Side-chain swaps in a minibinder against the toxin RelE

The starting design was a 66-residue, three-helix minibinder set against RelE, the toxin of a bacterial addiction module.

Target sequence: MSRVREIVRSTQFKRDFKKISASGRYSVSDFLEVVNLLAHDIPLPQKNRDHALTGEWKGFRECHIKPDWLLIYEKPQGQLILVLARTGSHSELF

Starting binder: QSEEEEVEEDIAFLLLIIENPGKVGEGGVEVALAFIRGFARYYRNNPEAARRIAELTELVAEAAAQ

The binder faced RelE with its first two helices. Its F13, L16, I17 and F35 covered a hydrophobic patch that included target I7, F17, V28 and L32, while its E6, E9 and D10 paired with a basic cluster of target R9, K14 and K18. All structures and binding changes here came from computation, not measurement.

1. The first design combined G22T/G27N/Y42K. G22 had no steady contact, G27 grazed target N36 and H40, and Y42 lay against target K14. Modeling suggested a gain in affinity, and this became the working design. The pose shifted, and N27 met target L32 and E33 and hydrogen-bonded to N36. T22 stayed clear of RelE, and K42 sat near the like-charged K14. No single swap could be credited.

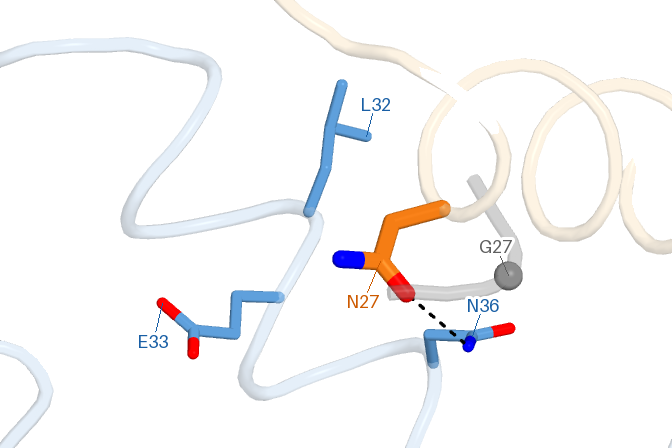
G27N near target L32, E33 and N36, with the old binder laid onto the new pose, the old side chain gray, the new one orange and target residues blue. Throughout, dashed lines are the polar contacts of just the one model drawn; the text counts only contacts that most of the models share.

2. V31H/A34R changed two small residues of helix 2: V31 rested on target L32, V35 and N36, and A34 on target I7. The binder bearing them was predicted to fall far short of the working design. It could not be placed reliably, perhaps because large polar groups did not fit this close, mostly hydrophobic surface.

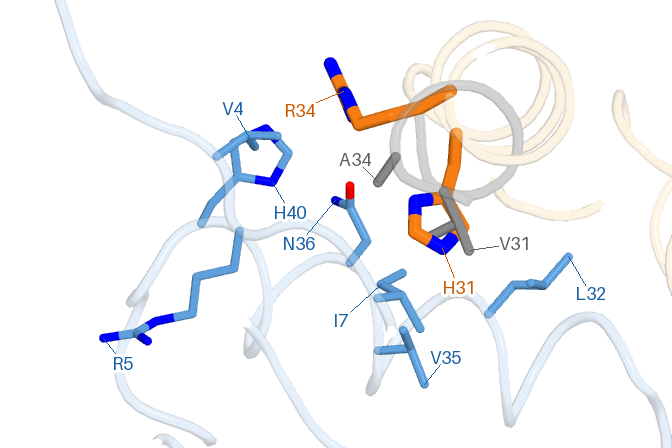
V31H/A34R with target residues including I7, L32, V35 and N36.

3. In E9D/F13T/N27Y, E9 had brushed target K14 and K18, F13 had leaned on target R9 and F17, and N27 had met target L32, E33 and N36. This variant was expected to lose much of its affinity and was dropped. No dependable pose emerged, so losing the aromatic ring at 13 and crowding the loop at 27 were only possible causes.

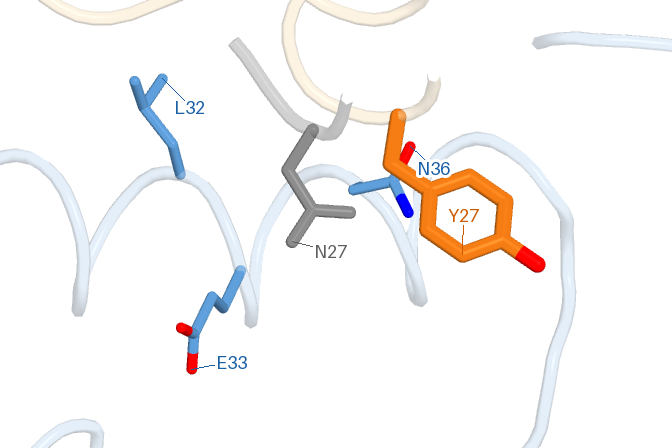
N27Y beside target L32, E33 and N36.

4. V31L/A34G enlarged the valine touching target L32, V35 and N36 and trimmed the alanine touching target I7. The computed effect was unfavorable for binding. L31 kept the same partners, while G34 made a backbone hydrogen bond to I7 without a methyl to rest on it. Glycine may have loosened the helix, or leucine may have been too bulky.

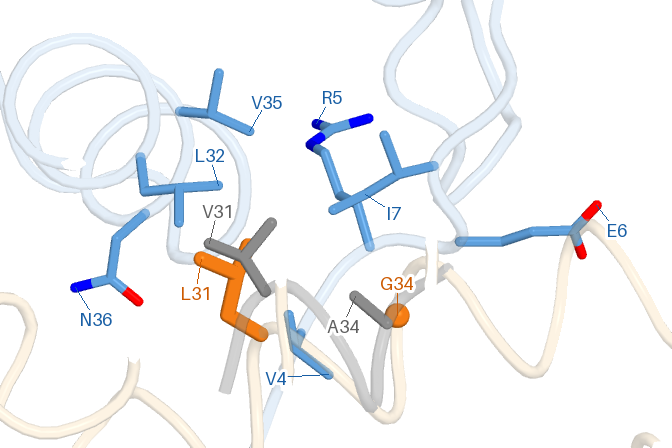
V31L/A34G facing target I7, L32, V35, N36 and nearby residues.

5. Next came N27H/G28S/R37F. N27 had contacted target L32, E33 and N36, G28 had skimmed L32, and R37 had lain against target V4. The modeled complex seemed far more loosely bound. H27 kept only the hydrogen bond to N36, S28 still skimmed L32, and F37 found no lasting partner. Lost packing at either 27 or 37 could have contributed.

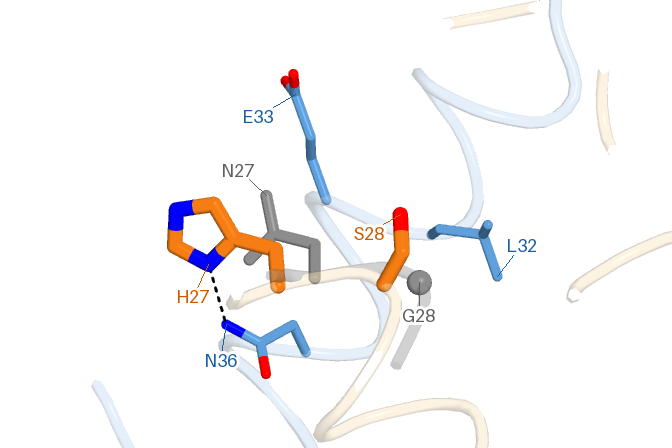
N27H/G28S near target L32, E33 and N36.

6. R41H replaced an arginine that formed a salt bridge with target E6. It yielded a binder predicted to grip less firmly than the working design. H41 hardly reached that glutamate, and binder N27 slipped off target L32. These changes did not establish whether the cost came from losing arginine or from introducing histidine.

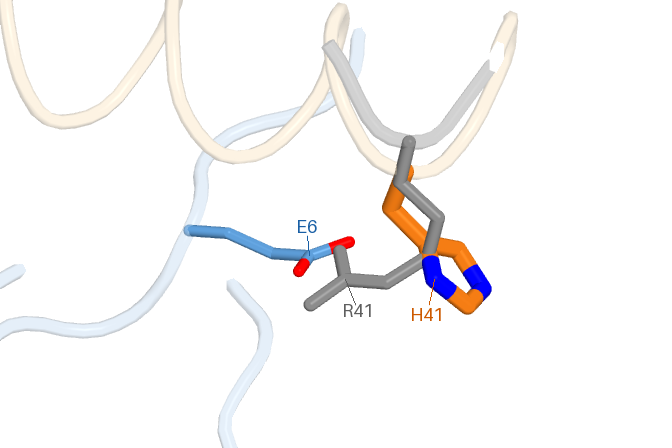
R41H beside target E6.

7. F35Y added a hydroxyl to the ring lying against target I7 and R9. Modeling suggested a large loss of affinity. Y35 kept both partners, but binder E6 lost its salt bridge to target K14, and N27 left target L32 and E33. The hydroxyl probably fitted poorly in hydrophobic surroundings, where burying an unpaired polar group is costly.

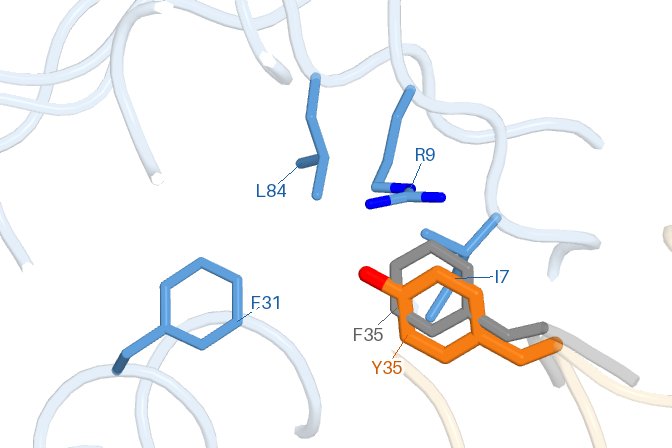
F35Y among target I7, R9, F31 and L84.

8. E9I/I17V altered helix 1, where E9 lightly touched target K14 and K18 and I17 sat on target V28 and L32. In the prediction, this binder greatly underperformed the working design. I9 made no steady contact, and V17 reached only L32. Removing an acid near lysines and shortening a hydrophobic contact may both have hurt, despite some new contacts elsewhere.

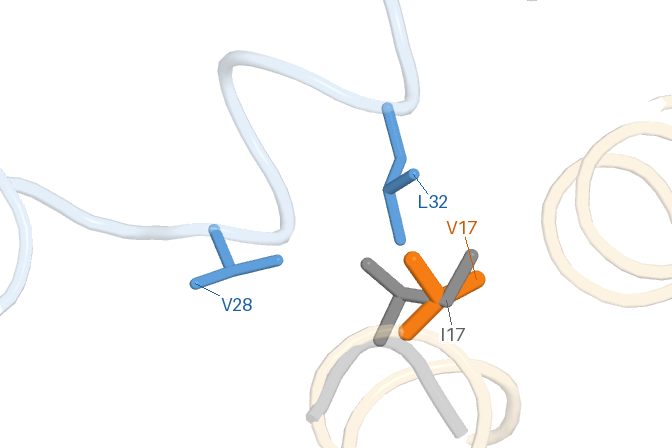
I17V with target V28 and L32.

9. F39D put an acid in place of a ring that only grazed target R9. The variant was expected to gain affinity and became the working design. D39 formed a salt bridge with R9, and binder L16 and N20 settled against target V28. A complementary charge likely served this arginine better than a glancing aromatic contact.

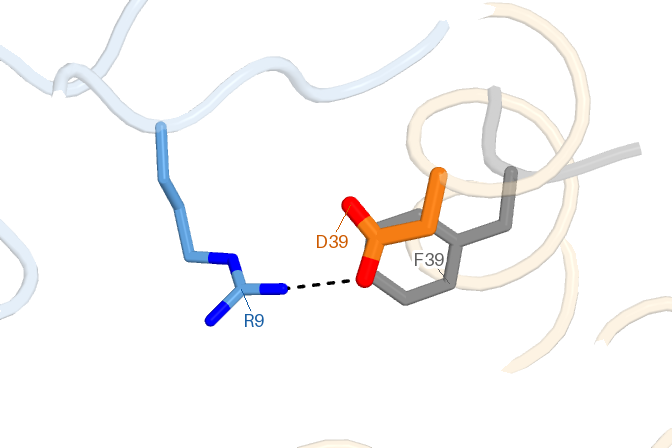
F39D beside target R9.

10. E30S shortened a glutamate that touched target V4 and hydrogen-bonded to target H40. The computed effect was roughly neutral, and the swap was not kept. S30 retained the bond to H40 but left V4, suggesting that neither length nor charge mattered much here.

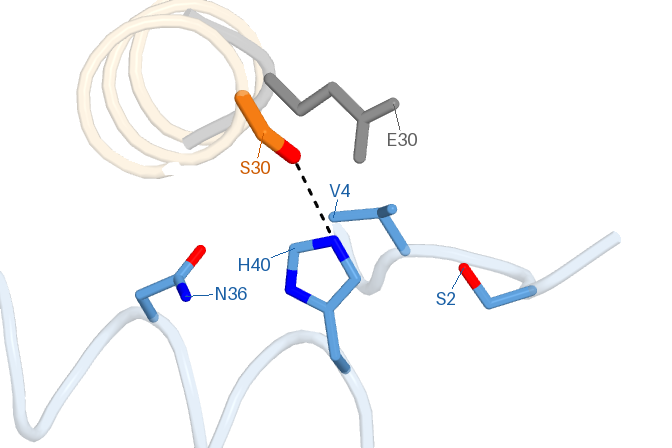
E30S near target S2, V4, N36 and H40.

11. A34G/D39Y changed the alanine that met target I7 through both side chain and backbone, and the aspartate paired with target R9. The modeled complex seemed more loosely bound. G34 kept only the backbone hydrogen bond, and Y39 scarcely reached R9. Each swap removed an interaction, so both plausibly contributed.

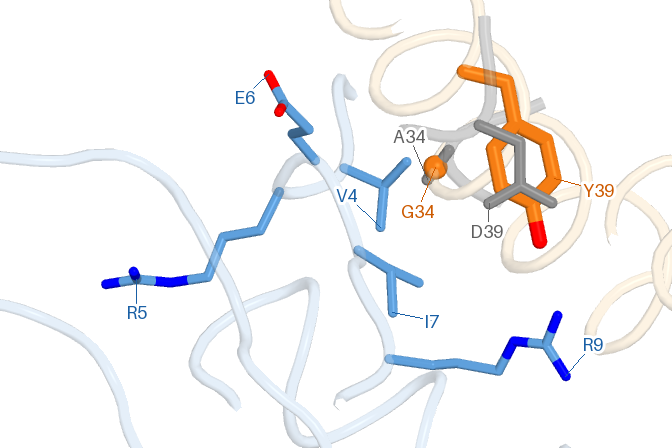
A34G/D39Y with target residues including I7 and R9.

12. V31L/D39F replaced the valine now resting on target N36 and the aspartate bridging to target R9. The resulting binder was predicted to grip far less firmly. L31 added target L32, but F39 only brushed R9, and binder A34 lost its hold on target I7. Undoing design 9 likely explained part of the drop, and leucine may also have pushed helix 2 away.

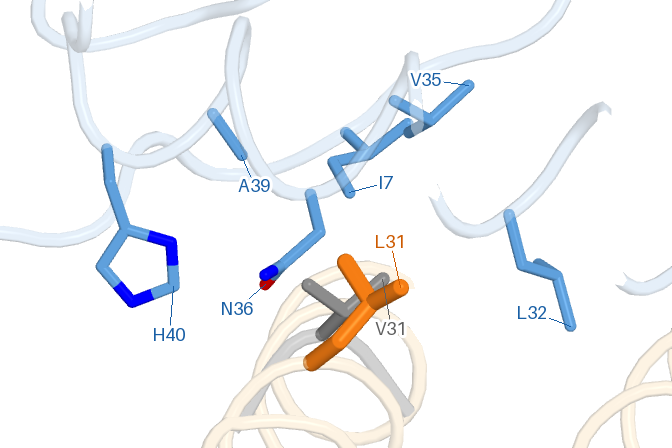
V31L among target I7, L32, V35, N36, A39 and H40.

13. P21M/A63K changed residues in helices 1 and 3, neither in steady contact with RelE. Modeling suggested higher affinity, and both swaps joined the working design. M21 grazed target L32, K63 remained off the interface, and binder K23 and V24 gained contacts around target S29, L32 and E33. Removing proline may have let the end of helix 1 settle, though the swaps were not tested separately.

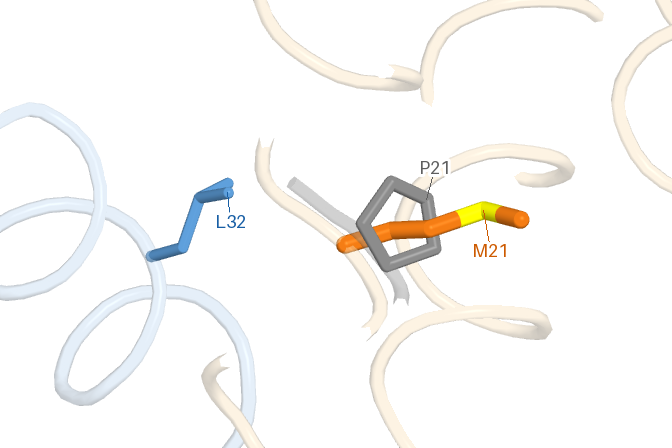
P21M near target L32.

14. In N27G/A40L, the loop asparagine had lain against target N36, while A40 had no regular partner on RelE. This binder was predicted to outperform the working design and replaced it. G27 only skimmed target N36 and H40, but neighboring E26 gained a backbone hydrogen bond to N36. Glycine may have freed the loop, or L40, still away from the target, may have steadied the fold.

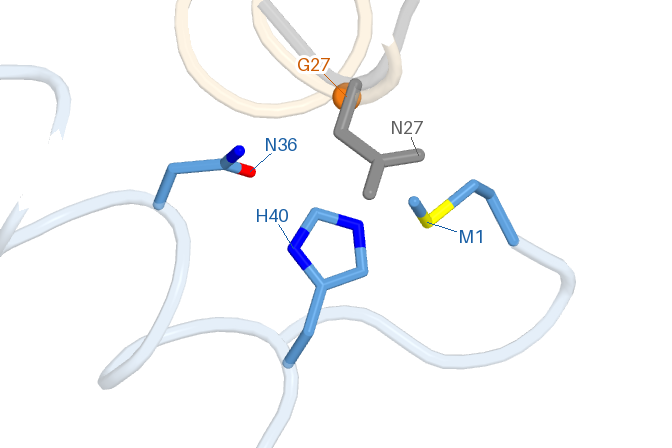
N27G with target M1, N36 and H40.

15. E9D shortened a glutamate that by now formed a salt bridge with target K18. The variant was expected to keep about the same affinity, so E9 stayed. D9 made the same bridge, suggesting that either acid would serve and that the other swaps had caused the loss in design 3.

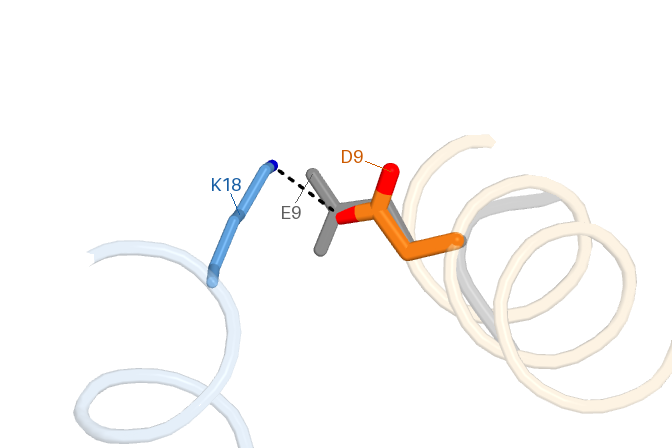
E9D beside target K18.

16. R41E reversed the charge of the arginine paired with target E6. The computed effect was about neutral, and R41 remained. E41 made only slight contact with that glutamate, and binder R37 lost touch with it. The salt bridge thus appeared dispensable, and the contacts left the histidine penalty in design 6 unexplained.

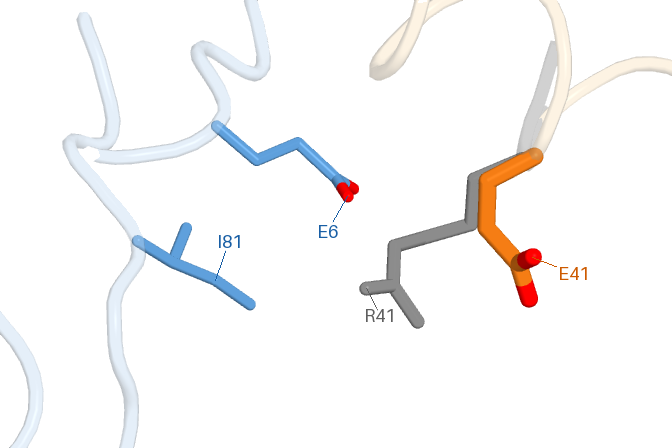
R41E near target E6 and I81.

The best overall was design 14, predicted to bind far better than the start. It carried P21M/G22T/F39D/A40L/Y42K/A63K, with position 27 back at glycine.

Final binder: QSEEEEVEEDIAFLLLIIENMTKVGEGGVEVALAFIRGDLRKYRNNPEAARRIAELTELVAEKAAQ

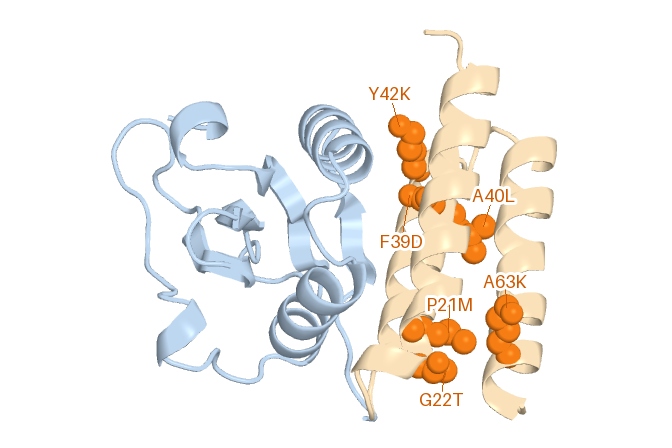
The final complex, with RelE pale blue, the binder pale orange and side chains that differ from the start as orange spheres.

Against RelE, the predictions favored a hydrophobic center bordered by acids. Binder F35 lay against target I7, R9, F31, V35 and L84, while F13, L16 and I17 covered target F17, V28 and L32. Acids at binder positions 6, 9, 10 and 39 matched target R9, K14 and K18, with D39 the only gain traced to a single swap. Compact V31 and A34 appeared to suit the close approach of helix 2, whereas position 30 tolerated serine and position 41 glutamate.

The predictions argued against tyrosine at 35, histidine at 41 and aromatic rings at 39. With less certainty, because those swaps came in groups, they also disfavored larger residues at 31, glycine or arginine at 34, and smaller side chains at 13 and 17.